The target was the endoglucanase of Mytilus edulis.

Target sequence: NQKCSGNPRRYNGKSCASTTNYHDSHKGACGCGPASGDAQFGWNAGSFVAAASQMYFDSGNKGWCGQHCGQCIKLTTTGGYVPGQGGPVREGLSKTFMITNLCPNIYPNQDWCNQGSQYGGHNKYGYELHLDLENGRSQVTGMGWNNPETTWEVVNCDSEHNHDHRTPSNSMYGQCQCAHQ

Starting minibinder: GLSDEEIEALERIKNFLQYQIVIFRQLLRAAEREFEEGDEDGEEEIELYERIIAILLFLLRIVEARLAQ

Every structure and binding outcome described here was computed, and none was measured.

The first mutant carried Q18L, L60S and E64Q. In binder helix 1, Q18 had touched target W64 and hydrogen-bonded to Q177; in helix 2, L60 had rested on target G37, and E64 had bonded to target S36 and the G37 backbone. Predicted engagement of the target waned. L18 kept only the tryptophan contact, S60 made no steady contact, and Q64 lay against target A35. The lost hydrogen bonds may have contributed, and the starting design remained the current lead.

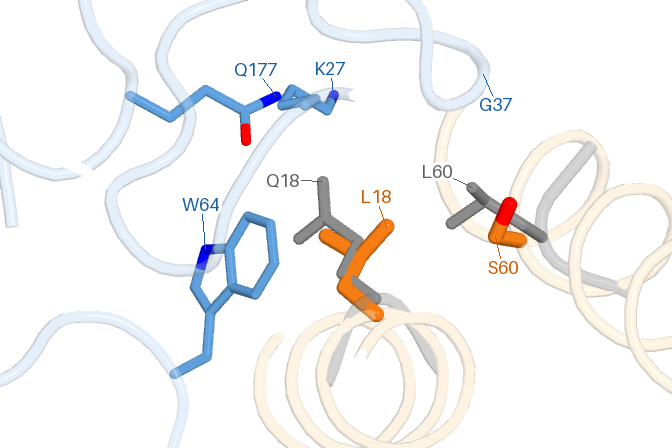
Q18L and L60S, with old side chains gray, new ones orange, and target K27, G37, W64 and Q177 blue. These views use one predicted model apiece and draw its polar contacts as dashes; the description keeps to bonds found in a majority of the models.

The second mutant combined V22L, Q26N, R29N and L57N. The original residues had met, respectively, target G28 and A29; L102, P104 and N109; Y22 and D24; and D38. The substitutions seemed to diminish predicted affinity. Although L22 reached target L102 and P104, the three asparagines gave up a bond to the target's L102 backbone, a salt bridge with its D24 and contact with its D38, which plausibly outweighed that gain.

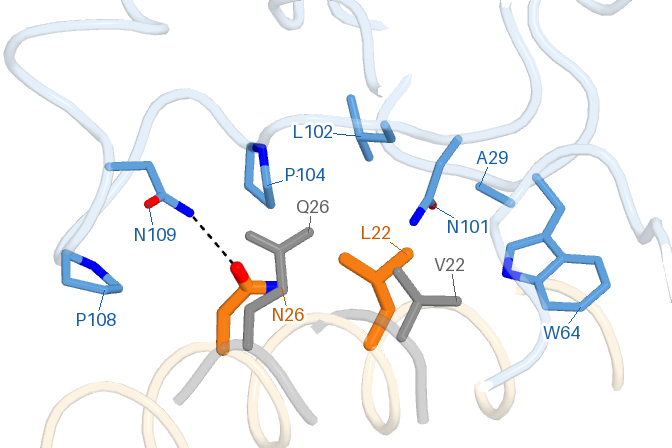
V22L and Q26N beside target A29, L102, P104 and N109.

Next came Y19L, V22M and L57R. Binder Y19 had covered target K62, G63 and L102, while V22 had met target G28 and A29, and L57 target D38. Incorporating these substitutions was predicted to reduce affinity. L19 touched only target G63, M22 met target A29 and L102, and R57 paired with target D38 as binder R25 lost that salt bridge. The mutant may have surrendered aromatic packing while merely exchanging one ion pair for another.

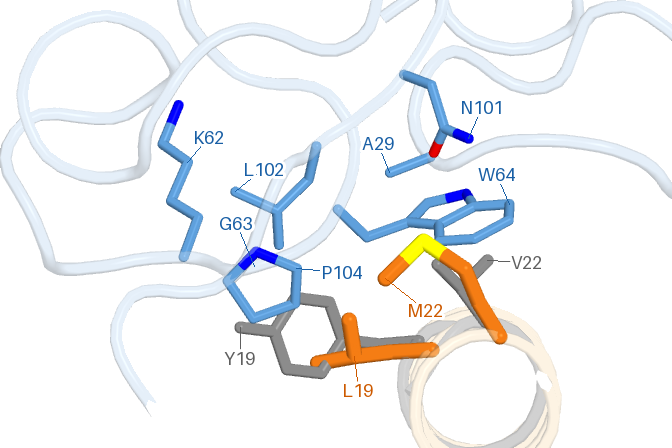
Y19L and V22M beside target A29, K62, G63 and L102.

Q26R alone replaced a glutamine that had rested on target P104 and hydrogen-bonded to N109 and the L102 backbone. Modelled in complex with the target, this mutant was seemingly a stronger binder, and it became the current lead. R26 lay along target C103 and P104 and formed a salt bridge with D132. Its reach and positive charge probably suited this acidic spot.

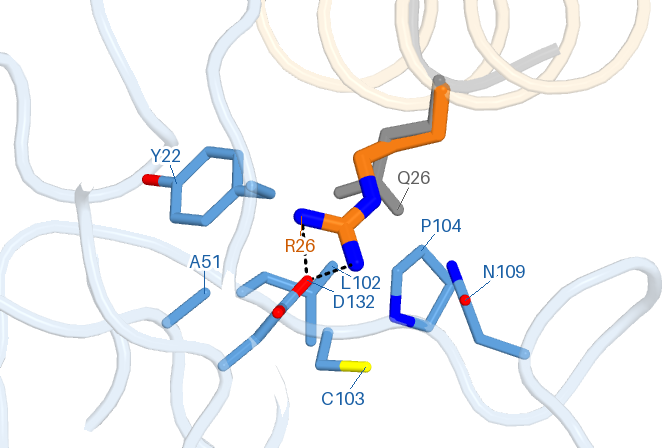
Q26R beside target C103, P104, N109 and D132.

The following mutant added I23V, R26K, L27Q and E47K. Binder I23 had touched target P104, R26 had paired with target D132, L27 had met target Y107, and E47 had no steady partner. Relative to the current lead, the set was predicted to be roughly neutral for binding and was not kept. V23 retained the proline contact and Q27 bonded to the target's Y107 backbone. K26 preserved the salt bridge, suggesting that lysine could stand in for arginine.

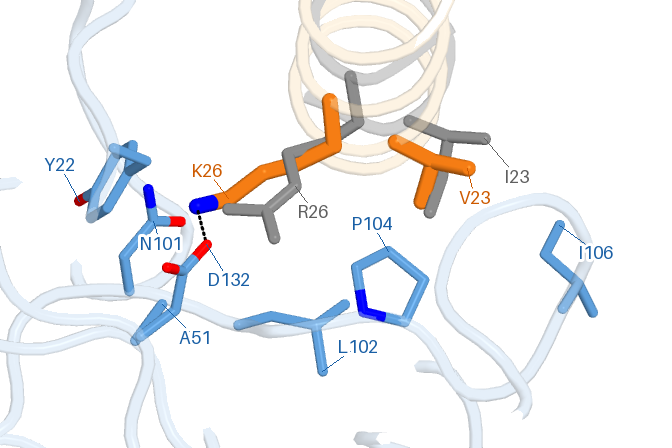
R26K and I23V beside target Y22, P104 and D132.

L27R was then tried alone, replacing the leucine that lay against target Y107. The computed verdict was an impaired binder. R27 kept that contact and added a hydrogen bond to the same residue's backbone, so its own contacts did not explain the result. Losses elsewhere, involving target W64, Q177 and D38, may have mattered.

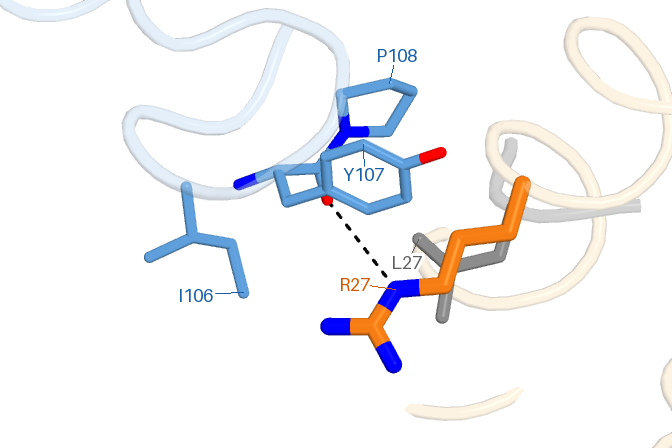
L27R beside target I106, Y107 and P108.

R26S removed the arginine that had spanned target C103, P104 and D132. In the model, engagement of the target weakened. S26 touched target P104 and hydrogen-bonded to N109, but was presumably too short to replace the arginine's remaining packing and its salt bridge.

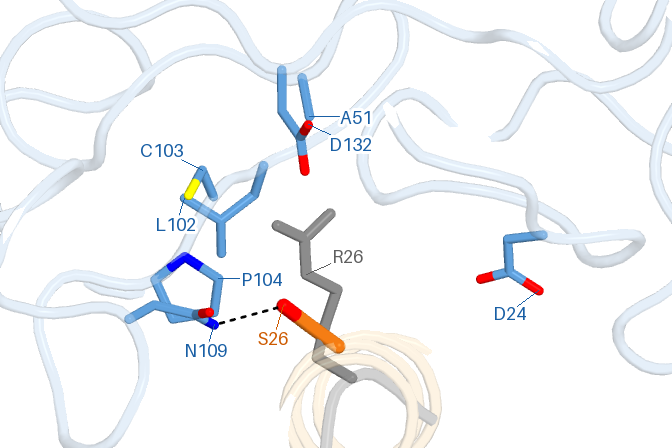
R26S beside target C103, P104, N109 and D132.

Another mutant combined I23R, R26M and E64F. Binder I23 and R26 had shared target P104, R26 also reaching target C103 and D132, while E64 had met target S36 and G37. The substitutions seemed to leave predicted affinity intact and were not adopted. R23 stayed on the proline, M26 touched target Y22 and P104, and F64 covered target A35 through G37. Packing by the long methionine or the phenylalanine may have offset the missing salt bridge.

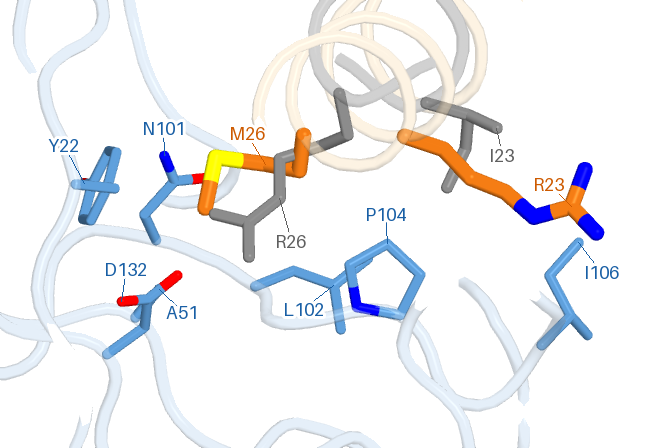
R26M and I23R beside target Y22, P104 and D132.

R26S returned alongside A30F, D41E and E45D. Binder R26 had paired with target D132 and A30 had touched target P108; neither acidic residue had a steady partner. Incorporating all four was predicted to boost affinity slightly, making this the current lead. S26 again bonded to target N109, F30 lay against target C103, N109, W112 and D132, and D45 hydrogen-bonded to target Y107, while E41 made no steady contact. Since R26S alone had been unfavorable, its companions apparently compensated, perhaps because the ring occupied surface the arginine had vacated.

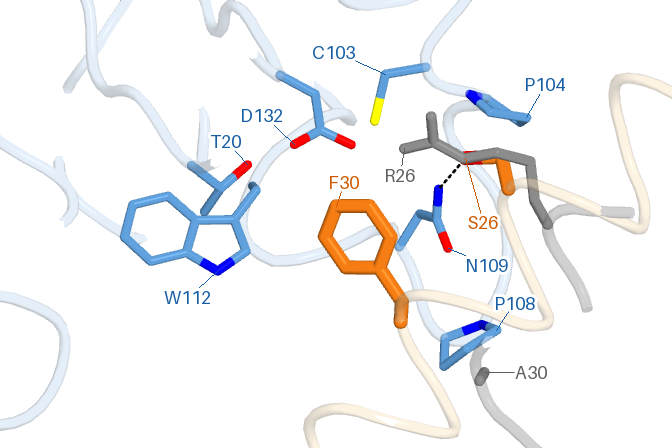
R26S and A30F beside target C103, N109, W112 and D132.

S26N, R29M and A31L followed. Binder S26 had met target P104 and N109, R29 had touched target Y22 and paired with D24 and D132, and A31 had grazed target P108. The modelled complex suggested a weaker binder. N26 reproduced the serine's contacts and L31 found no steady partner. M29 lay against target Y22 and D24 but could form no salt bridges, making the lost charge a likely cause.

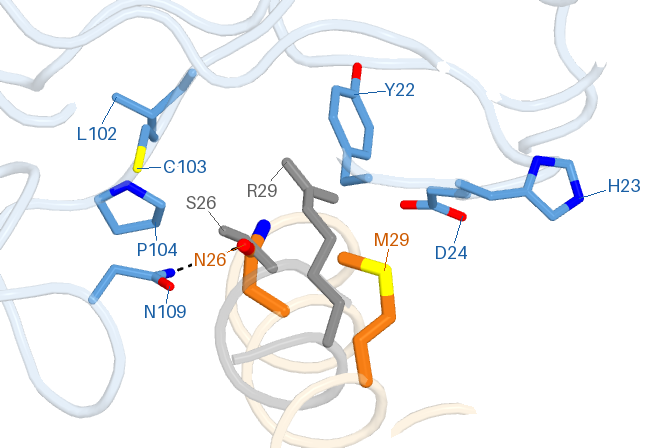
R29M and S26N beside target Y22, D24, P104 and N109.

The next mutant carried S26Y, L27R and R33K. Binder S26 had bonded to target N109, L27 had nestled among target P104, I106, P108 and N109, and R33 had engaged target D132 and the N21 backbone. Against the current lead, the set was expected to be about neutral for binding and was set aside. R27 bonded to the target's Y107 backbone and K33 lost steady contact. Y26 touched target C103, P104 and N109 and hydrogen-bonded to D132, possibly balancing the losses.

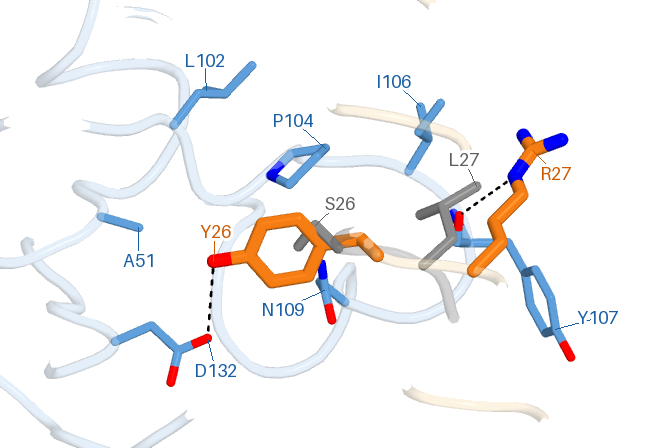
S26Y and L27R beside target P104, Y107, N109 and D132.

Y19E, R25Q and F30T were tested together. Binder Y19 had covered target K62 through W64 and L102, R25 had engaged target H26 and D38, and F30 had filled the patch by target W112. The predicted verdict was a severely impaired binder. E19 kept only target K62 and G63, Q25 traded a salt bridge for a hydrogen bond, and T30 met just target P108 and N109. Removing two aromatic rings probably cost much packing, though no single effect was isolated.

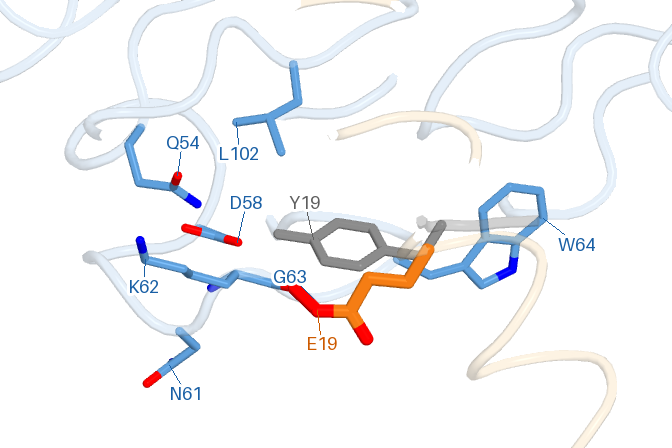
Y19E beside target K62, G63, W64 and L102.

Then came I23A, L27R and E44V. Binder I23 had touched target P104, L27 had rested on the target loop from P104 to N109, and E44 had no steady partner. Predicted engagement of the target intensified, and this mutant became the current lead. A23 kept the proline contact, V44 made no steady contact, and R27 lay on target I106 and P108 while bonding to the Y107 backbone. L27R alone had been unfavorable in an earlier lead, so context apparently mattered; a smaller neighbor one helical turn away may have helped the arginine settle.

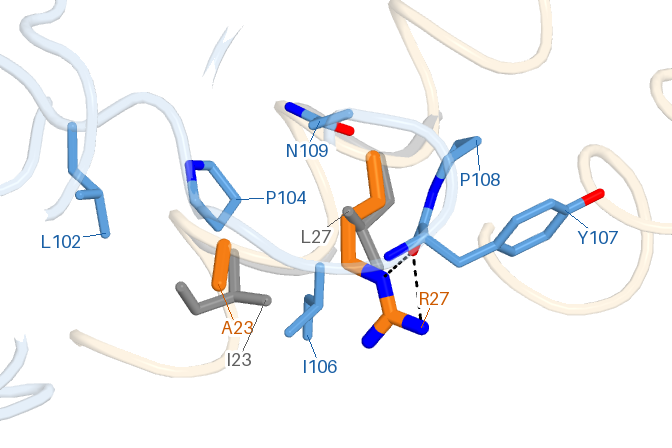
L27R and I23A beside target P104, I106, Y107 and P108.

A further mutant combined V22Q, S26T and Y49E. Binder V22 had sat against target G28, A29 and W64, S26 had bonded to target N109, and Y49 had touched target P108. The substitutions seemed to diminish predicted affinity sharply. Q22 bonded to target N101 and the L102 backbone, T26 lost the serine's hydrogen bond, and E49 made no steady contact. The new polar bonds were probably a poor exchange for nonpolar packing.

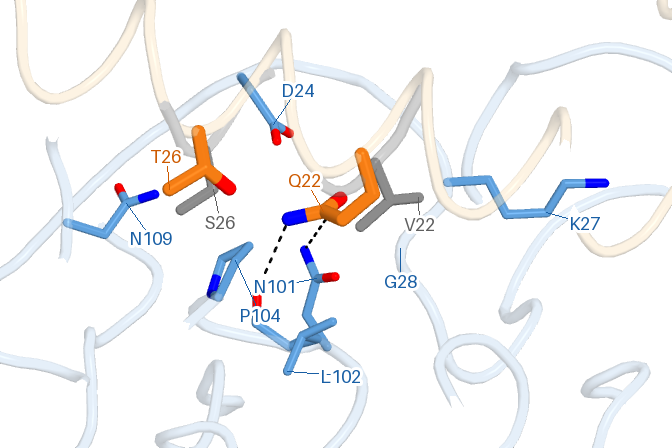
V22Q and S26T beside target G28, N101, L102 and N109.

N15L, Y19D, E41W and D45W were introduced together. Binder N15 had touched target W64, Y19 had covered the same patch and bonded to target Q54, and E41 had grazed target Y107, to which binder D45 bonded. Incorporating these substitutions was predicted to reduce affinity greatly. L15 kept its contact, W41 had no steady partner, and W45 touched target Y107 without bonding. D19 only skimmed the surface that Y19 had covered, again suggesting a need for the ring.

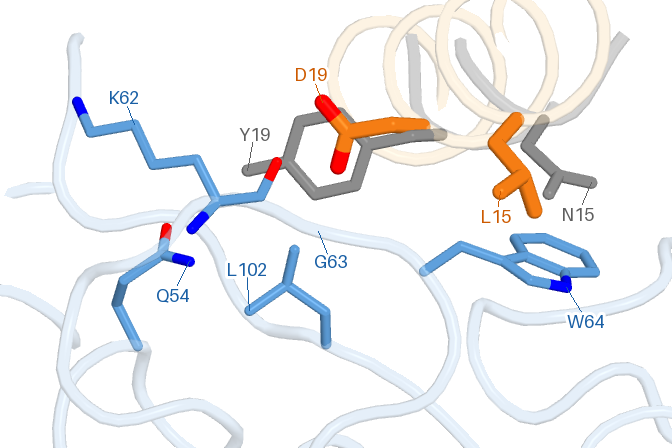
Y19D and N15L beside target Q54, K62, G63, W64 and L102.

The best design overall was therefore the thirteenth mutant, carrying I23A, Q26S, L27R, A30F, D41E, E44V and E45D relative to the start. It was predicted to bind far better than the starting design, with a confidently modelled interface.

Final sequence: GLSDEEIEALERIKNFLQYQIVAFRSRLRFAEREFEEGDEEGEVDIELYERIIAILLFLLRIVEARLAQ

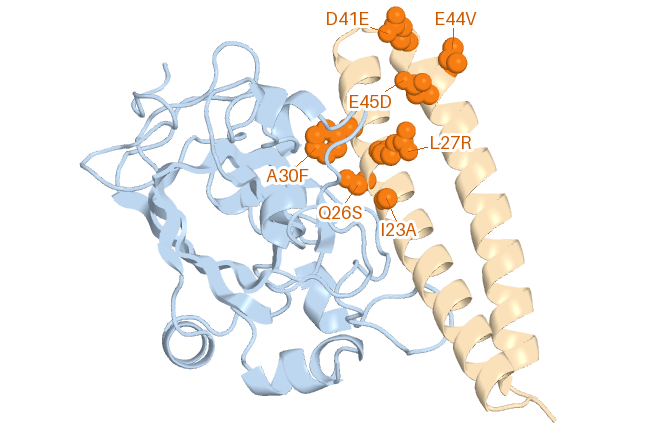
The final complex, with the target pale blue, the binder pale orange and side chains that differ from the start as orange spheres.

The predictions favored an interface carried by binder helix 1: tyrosine at 19 over target K62 through W64 and L102, a compact nonpolar residue at 22 against target G28 and A29, and phenylalanine at 30 beside target W112. They also favored arginines at 25 and 29, facing target D38, D24 and D132. Position 26 preferred a long side chain until serine was accommodated in the set that included F30, and arginine at 27 was favored only alongside A23 and V44. Helix 2 added support through D45, Y49, L57, L60 and E64. Although most evidence came from combined substitutions, the predictions argued against removing the aromatic rings, neutralizing the arginines at 25 and 29, or making position 22 larger or polar.